User: The target is a transcriptional regulator from Pseudomonadota: MLTRLLQRLTGERQAEAPKTAATETYKGFTIHAAPRKDDDGWRVAGRIERETDAGTQSHEFIRADAFPDQDAAVTVTLRKAQQMIDQLGPRVFDQTR

The starting antibody Fv, numbered sequentially along each chain, is: VH: EVQLVESGPGLVKPSETLSLTCTVSRFNIRYYKWTWIRQPPGKGLEWIGGIDNLIGPYYSSWAKSRVTISVDTSKNQFSLKLSSVTAADTAVYYCARVRESYGKASLTFDLWGQGTLVTVSS VL: DIQMTQSPSSLSASVGDRVTITCQSIKSISRYYLGWYQQKPGKAPKLLIYEASKLQSGVPSRFSGSGSGTDFTLTISSLQPEDFATYYCAGAGSGGFIWTFGQGTKVEIK

Predicted structure:
């Protein structure tokens, strides 16, 4: 409701950005699952964030997996992000695109 | 240094099950996709199937009825079982890593074992 | 499963020649999954090109890949003695799960 109202009030066309479909907290990190639709289906994609004294650290990721079902892509996005956190810990934010 | 090693019997009798293990060093097996590829003598490469620890196994259409691929994360190994073998299953069998970038959607077979010959003979 | 056909199946060439190998499929193949591999006798294959056109680390710049959809090409701009090998394309269907290799192209010294 608020997001649609803001779009009307500003008159701006919102970019075709990935939309967060689910959010999960994992080991002090926040995972935003935001699969992207492309020619292969729903692409596994999201963002990992952590709050620090200096502000929010953020890492966007895209994976090769794509599914015809959006819910499947969301589930895999969350689990792949957990794998990245388990593998890298805070170094996940050193993985620039 | 060698990071993927295929092991198992080099000789298998017809109708029995071919069983191979790929032992992975220097990488945690749960963080990558893995695959089995074979090459009959004098012939081309043939993809058998693969596995992702979170998604599960997937197979070529010819392999579906006879092949099982599985992962043992505690031993850092993944395996191939091919049932009801015939002479046509004689090949060099390779295990390989399917590498995936976090910022790119591409997949490659970027790391290969040295291969192991399995002969099916009576 | 997808099917991929390489052309030619073999060729003879001299050092310094430009070599072109094609890979064709009936169904469209995502460039994300299309790669080219080199194999020398008795050795495992080695990745050359990923994402249809991107050069793998450590691979000489004389190798290049191009194409999209159903038609892909590997080019060696100036053939060197170490390039005499068999070359394979590999790709996958939607989602990157089911893979297929082309039949291979053997490049021999003339």
């Amino acid at each position: 409701m608020l997001t649609r109202l803001l779009q009307r009030l500003t008159g701006e066309r919102q970019a075709e950005a990935p939309k967060t479909a689910a959010t999960e907290t994992y080991k002090g990190f926040t995972i935003h699952a935001a699969p992207r639709k492309d020619d292969d289906g729903w692409r596994v994609a999201g963002r990992i964030e952590r709050e620090t004294d200096a502000g929010t650290q953020s890492h966007e990721f895209i994976r090769a997996d794509a599914f015809p079902d959006q819910d499947a892509a969301v589930t895999v996005t969350l689990r792949k992000a957990q794998q990245m956190i388990d593998q890298l810990g805070p170094r996940v934010f050193d993985q620039t695109r | 240094e060698v990071q993927l090693v295929e092991s198992g019997p080099g000789l298998v009798k017809p109708s029995e099950t071919l069983s191979l293990t790929c032992t992975v060093s220097r990488f945690n097996i749960r963080y990558y996709k893995w695959t089995w590829i074979r090459q009959p003598p004098g012939k081309g490469l043939e993809w058998i199937g693969g596995i992702d620890n979170l998604i599960g196994p997937y197979y070529s259409s010819w392999a579906k009825s006879r092949v099982t691929i599985s992962v043992d994360t505690s031993k850092n190994q993944f395996s191939l079982k091919l049932s009801s073998v015939t002479a046509a299953d004689t090949a060099v069998y390779y295990c390989a890593r399917v590498r995936e970038s976090y910022g790119k959607a591409s997949l490659t077979f970027d790391l290969w074992g040295q291969g192991t010959l399995v002969t099916v003979s009576s | 499963d997808i099917q991929m056909t390489q052309s030619p199946s073999s060729l003879s060439a001299s050092v310094g020649d430009r070599v072109t190998i094609t890979c064709q499929s009936i169904k469209s193949i995502s460039r994300y999954y299309l790669g080219w591999y080199q194999q020398k006798p008795g050795k495992a294959p080695k990745l050359l090109i990923y994402e249809a056109s991107k050069l793998q680390s450590g691979v000489p710049s004389r190798f290049s890949g191009s194409g999209s959809g159903t038609d892909f090409t590997l080019t060696i701009s100036s053939l060197q003695p170490e390039d005499f090998a068999t070359y394979y394309c590999a790709g996958a269907g939607s989602g990157g799960f089911i893979w297929t290799f082309g039949q291979g192209t053997k490049v021999e010294i003339k």

Model: All structures and binding effects here are computed predictions, not measurements.

User: Suppose we change heavy Glu100 to Tyr and light Tyr32 to Phe. Glu100 forms a salt bridge with target Arg63 and hydrogen-bonds to the Ala64 backbone, while Tyr32 has no steady contact. What happens to binding?

Model: Predicted binding decreases sharply, and the variant finds no reliable placement on the target. Losing the salt bridge is a plausible cause, though the two substitutions are not separated.

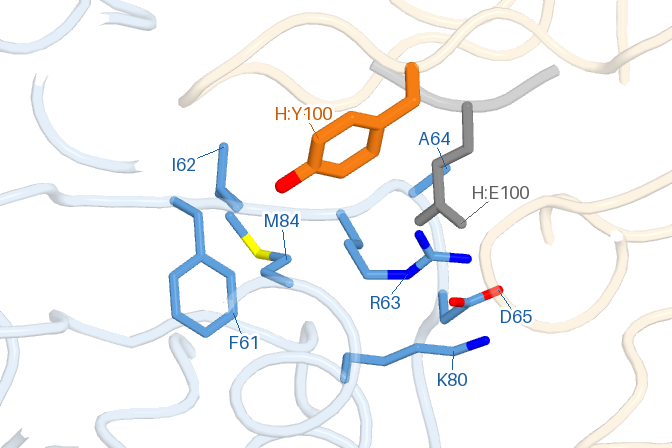
Heavy Glu100 to Tyr near target Arg63, Ala64 and Asp65, with the old side chain gray, the new orange and the target blue. Only one of the repeated predictions is pictured each time, with dashes for its possible hydrogen bonds; the discussion ignores those that don't recur across predictions.

User: Heavy Ala105 rests against target Arg43. Does Ala105 to Trp give better affinity than the template, our best design so far?

Model: No, poorer predicted affinity. Trp105 lies against target Ile62 instead, and heavy Glu100 loses its hold on Ala64. The large ring probably displaces its neighbors.

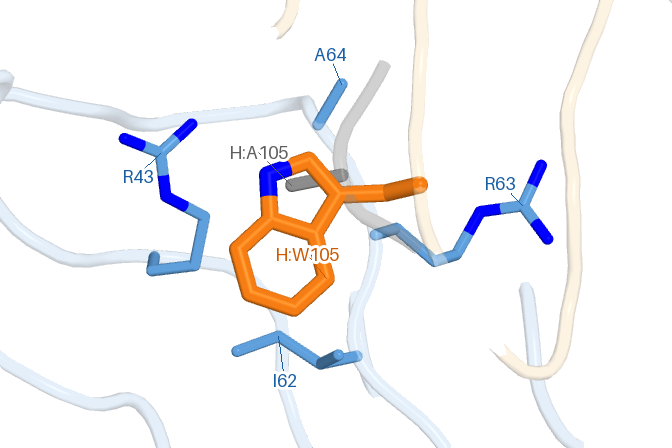
Heavy Ala105 to Trp near target Arg43 and Ile62.

User: Should I prioritize heavy Ser101 to Tyr? The serine only grazes target Ile62 and Arg63.

Model: No particular reason; predicted binding is about unchanged. Tyr101 finds no lasting partner, and heavy Tyr102 loses its hydrogen bonds to target Ile62 and Gln87, apparently at little cost.

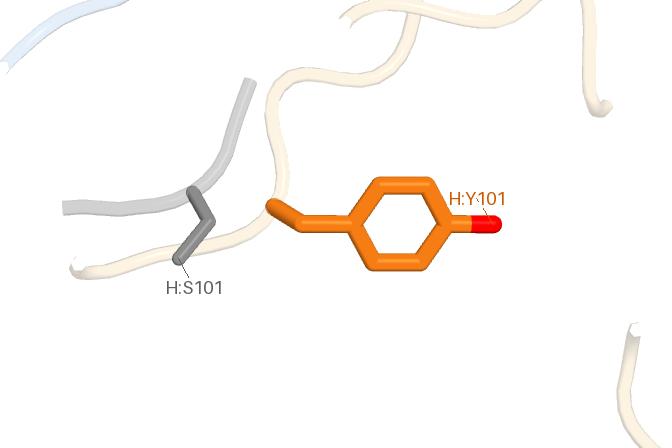
Heavy Ser101 to Tyr, with no target residue close enough to draw.

User: Heavy Leu107 sits against target Ala64. Does binding get worse or better with Leu107 to Phe?

Model: Worse, the predictions suggest. Phe107 reaches target Ile62 and Arg63 as well as Ala64, and the light chain gains hydrogen bonds to Asp40 and Ala66. These gains don't explain the decline; perhaps the ring forces a less favorable fit.

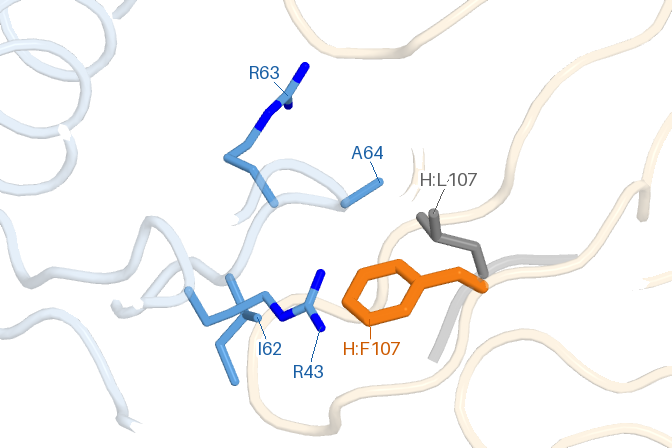
Heavy Leu107 to Phe near target Ile62, Arg63 and Ala64, with the old binder overlaid on the new pose.

User: What is the expected outcome of heavy Tyr31 to Leu? The tyrosine lies against Gln83, Asp86 and Gln87 on a target helix.

Model: Probably diminished binding. Leu31 touches target Gln83, Met84 and Gln87 but not Asp86, and heavy Arg30 and Leu54 lose Gln83. Despite new contacts elsewhere, a flat ring seems to cover this polar surface better.

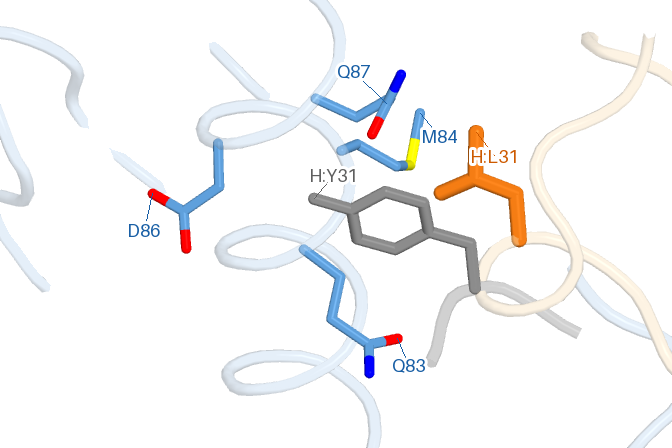
Heavy Tyr31 to Leu near target Gln83, Met84, Asp86 and Gln87.

User: Suppose we introduce heavy Glu100 to Phe alone, at the residue paired with target Arg63. What happens?

Model: Predicted binding decreases, and the pose is again uncertain. This isolates position 100 and suggests that a neutral ring cannot replace the carboxylate facing Arg63.

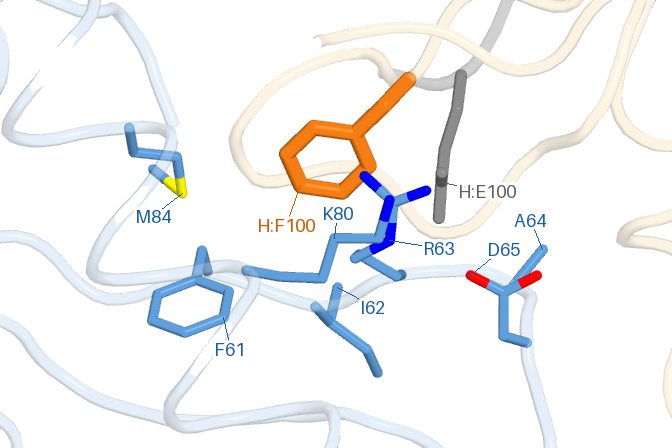
Heavy Glu100 to Phe near target Arg63, Ala64 and Lys80.

User: Do heavy Leu54 to Ile and light Tyr33 to Thr improve affinity? Leu54 touches target Arg79, Lys80 and Gln83; Tyr33 hydrogen-bonds to Arg43 and the Ala64 backbone.

Model: No, about equal predicted affinity. Ile54, similarly sized and nonpolar, keeps the same partners, while Thr33 loses steady contact. The tyrosine's bonds may be dispensable, unless the two effects cancel.

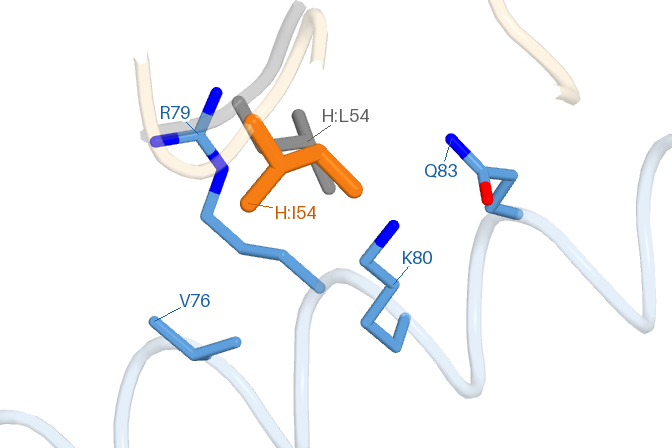
Heavy Leu54 to Ile near target Arg79, Lys80 and Gln83.

User: Should I prioritize heavy Tyr102 to Asn with light Ser94 to Glu? Tyr102 touches target Arg63, Met84 and Leu88, hydrogen-bonds to Gln87 and pairs backbones with Ile62. Ser94 just brushes Asp40.

Model: No, deprioritize it; predicted binding falls. Asn102 keeps only target Met84, and Glu94 holds nothing consistently. Asparagine may be too short, and glutamate may be repelled by Asp40; either could be responsible.

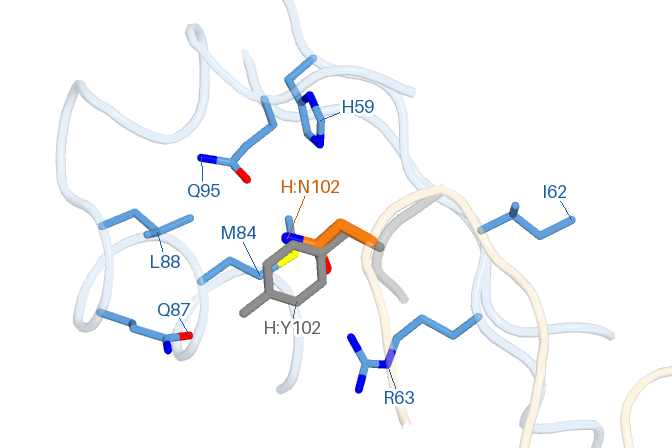
Heavy Tyr102 to Asn near target Ile62, Met84, Gln87 and Leu88.

User: Heavy Gly103 hardly reaches target Ile62. Is binding worse or better with Gly103 to Asp?

Model: Better, by prediction, so this variant becomes the template. Asp103 only skims target Ile62 and Arg97, and light Tyr33 gains a hydrogen bond to Asp40. Such faint contact explains little, though attraction to Arg97 or a less flexible loop could help.

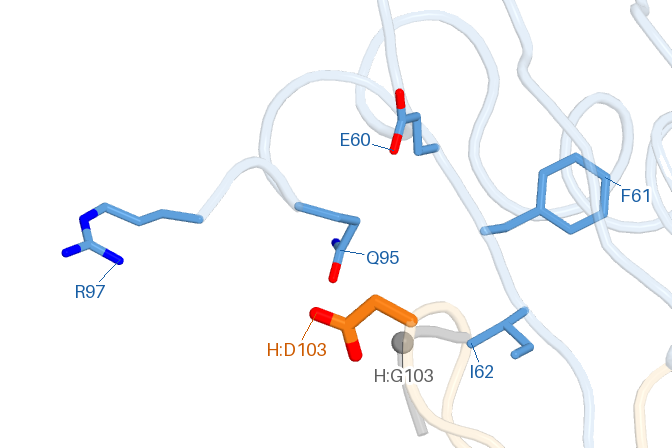
Heavy Gly103 to Asp near target Ile62 and Arg97.

User: What is the expected outcome of heavy Tyr102 to Arg with light Ser94 to Val? Tyr102 spans target Ile62, Arg63, Met84, Gln87 and Leu88, and Ser94 now hydrogen-bonds to Asp40.

Model: Probably improved binding, and both substitutions join the template. Arg102 keeps target Ile62, Met84 and Leu88, adds His59 and hydrogen-bonds to the Val92 backbone. Val94 rests against Asp40. Arginine's long stem can cover nonpolar residues while its tip reaches a backbone oxygen, but the credit cannot be divided.

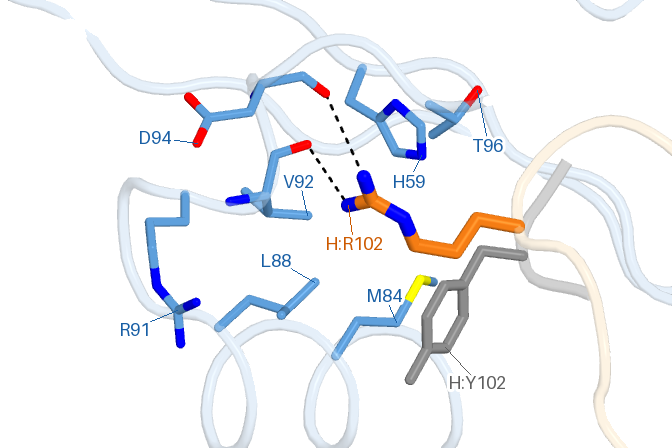
Heavy Tyr102 to Arg near target His59, Met84, Leu88 and Val92.

User: Suppose we introduce heavy Ala105 to Pro. In this template the alanine only brushes target Ile62, Arg63 and Ala64. What happens?

Model: Predicted binding increases, and Pro105 is carried forward. It nestles against target Arg43, Ile62 and Ala64, and light Gly95 gains a backbone hydrogen bond to Asp40, although heavy Glu100 loses its bond to Ala64. The compact ring probably fills the space while stiffening the loop.

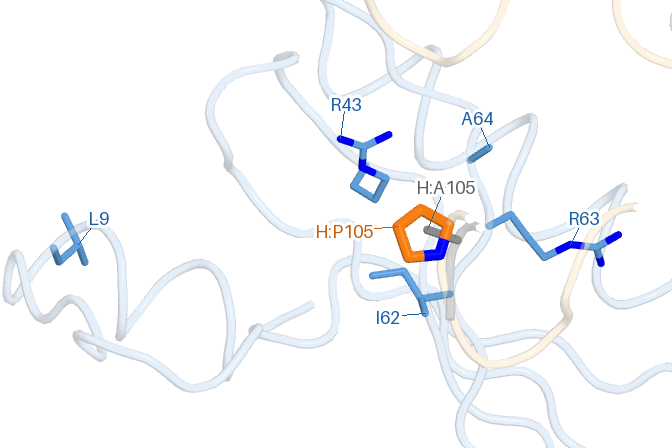
Heavy Ala105 to Pro near target Arg43, Ile62 and Ala64.

User: Do heavy Arg102 to Tyr and light Gly95 to Arg improve affinity? Arg102 contacts target His59, Ile62, Met84, Leu88, Val92 and Thr96; Gly95 bonds to Asp40.

Model: No, poorer predicted affinity. Tyr102 resumes its earlier contacts, giving up target His59, Val92 and Thr96, and heavy Asp103 loses the hydrogen bond it had acquired to Thr96. Arg95 touches Asp40 and Ala66. This fits a preference for arginine at 102, though the light substitution may also hurt.

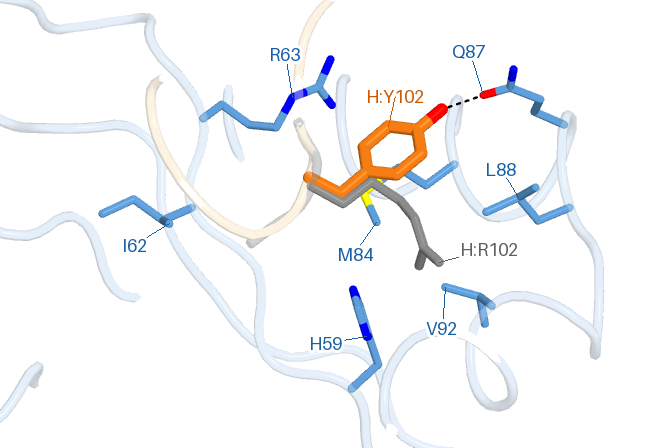
Heavy Arg102 to Tyr near target His59, Met84, Gln87 and Val92.

User: Should I prioritize heavy Pro105 to Tyr, where proline meets target Arg43, Ile62 and Ala64?

Model: No, deprioritize it; predicted binding falls steeply. Tyr105 keeps those partners and adds Arg63, but heavy Glu100 loses a salt bridge to target Lys80, Ser101 its bond to Arg63, and Arg102 its packing against His59. As with tryptophan, bulk here seems to disturb the surrounding loop.

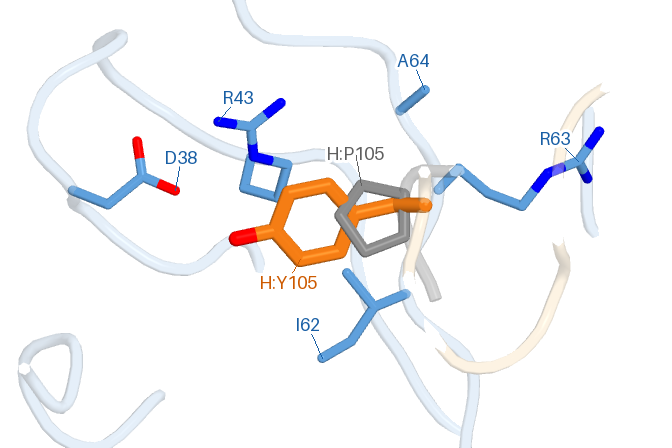
Heavy Pro105 to Tyr near target Arg43, Ile62, Arg63 and Ala64.

User: Heavy Tyr58 makes no lasting target contact. Is binding worse or better with Tyr58 to Phe?

Model: Most likely neither, by prediction. Phe58 also stays clear of the target, so the missing hydroxyl probably matters little.

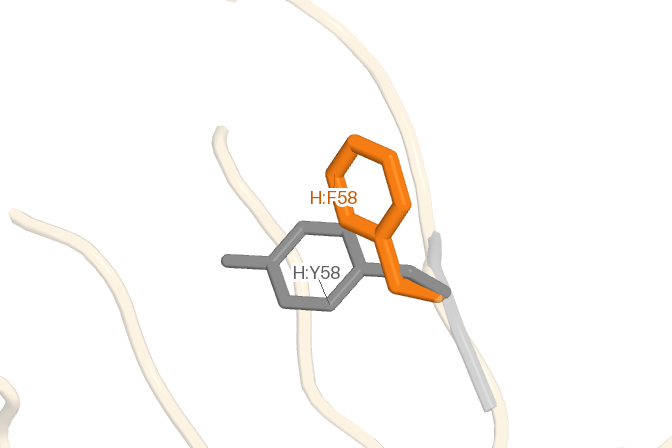
Heavy Tyr58 to Phe, with no target residue close enough to draw.

User: What is the expected outcome of heavy Tyr32 to Arg with heavy Ser101 to Gly? Tyr32 grazes target Gln87, and the Ser101 backbone hydrogen-bonds to Arg63.

Model: Probably diminished binding. Both contacts survive, and heavy Arg102 even gains a bond to the target Asp94 backbone, so the contacts offer no explanation. Either substitution might loosen the binder's own loops.

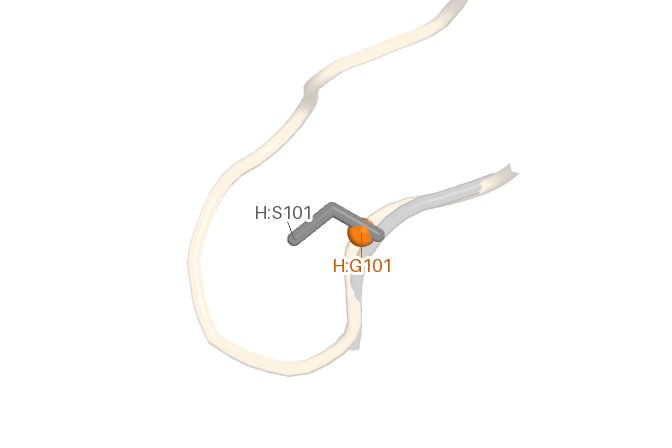
Heavy Ser101 to Gly, with no target residue close enough to draw.

User: Suppose we introduce heavy Tyr31 to Arg, where the ring covers target Gln83, Asp86 and Gln87. What happens?

Model: Predicted binding decreases sharply. Arg31 holds only target Gln87 and forms no salt bridge with Asp86, while heavy Asp103 loses its packing against Thr96. A flexible, charged chain apparently cannot replace the ring's broad face.

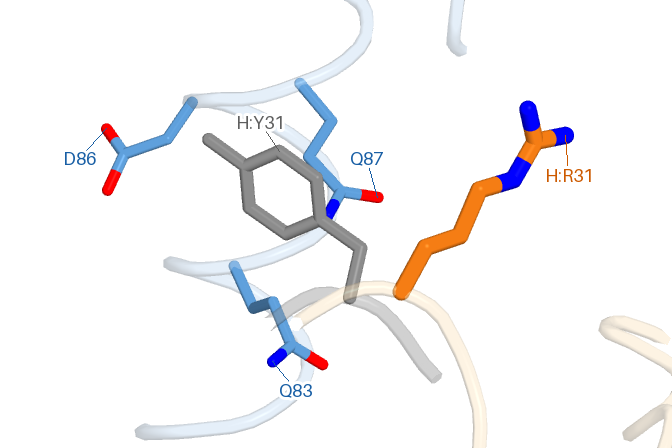
Heavy Tyr31 to Arg near target Gln83, Asp86 and Gln87.

User: Does heavy Tyr31 to Leu, at that same three-residue patch, give better affinity than the current template?

Model: No, poorer predicted affinity. Leu31 keeps target Gln83 and Gln87 but again misses Asp86, supporting the idea that tyrosine's reach matters.

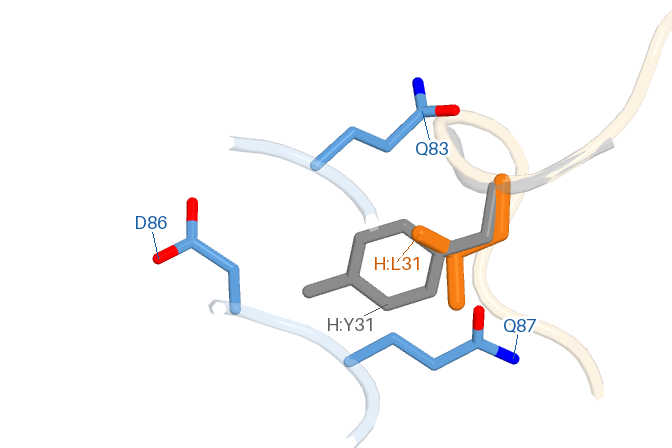
Heavy Tyr31 to Leu near target Gln83, Asp86 and Gln87.

User: Which design comes out best?

Model: The template carrying heavy Tyr102 to Arg, Gly103 to Asp and Ala105 to Pro, plus light Ser94 to Val. It is predicted to bind far better than the start, with a confidently modelled interface.

Its sequence is: VH: EVQLVESGPGLVKPSETLSLTCTVSRFNIRYYKWTWIRQPPGKGLEWIGGIDNLIGPYYSSWAKSRVTISVDTSKNQFSLKLSSVTAADTAVYYCARVRESRDKPSLTFDLWGQGTLVTVSS VL: DIQMTQSPSSLSASVGDRVTITCQSIKSISRYYLGWYQQKPGKAPKLLIYEASKLQSGVPSRFSGSGSGTDFTLTISSLQPEDFATYYCAGAGVGGFIWTFGQGTKVEIK

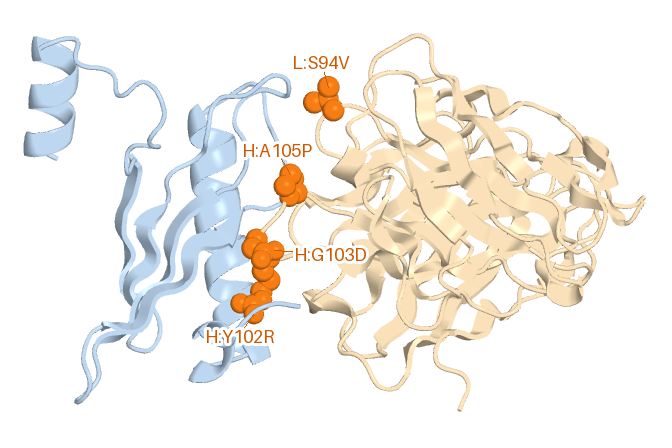
The whole final complex, with the target pale blue, the binder pale orange and side chains that differ from the start as orange spheres.

User: What does this target want from a binder?

Model: The predictions favor an interface centered on the third heavy-chain loop. That means acidic Glu100 facing target Arg63 and Lys80, long Arg102 crossing Met84 and Leu88 toward His59 and Val92, Asp103 beside Thr96, and compact Pro105 against Arg43, Ile62 and Ala64. Arg102's benefit is seen only in paired substitutions, as is that of light Val94 against target Asp40.

Along the target helix, they favor tyrosine at heavy 31, while leucine or isoleucine appears acceptable at heavy 54. The model also retains salt bridges from heavy Lys33 to target Asp65 and heavy Asp52 to target Lys80, with heavy Ile55 and light Phe97 against target Phe67, though none of these is varied.

They disfavor aromatic rings at heavy 100, 105 and 107, leucine or arginine at heavy 31, and possibly a short side chain at heavy 102. Extra contacts bring no predicted gain by themselves, especially when added bulk dislodges the neighbors.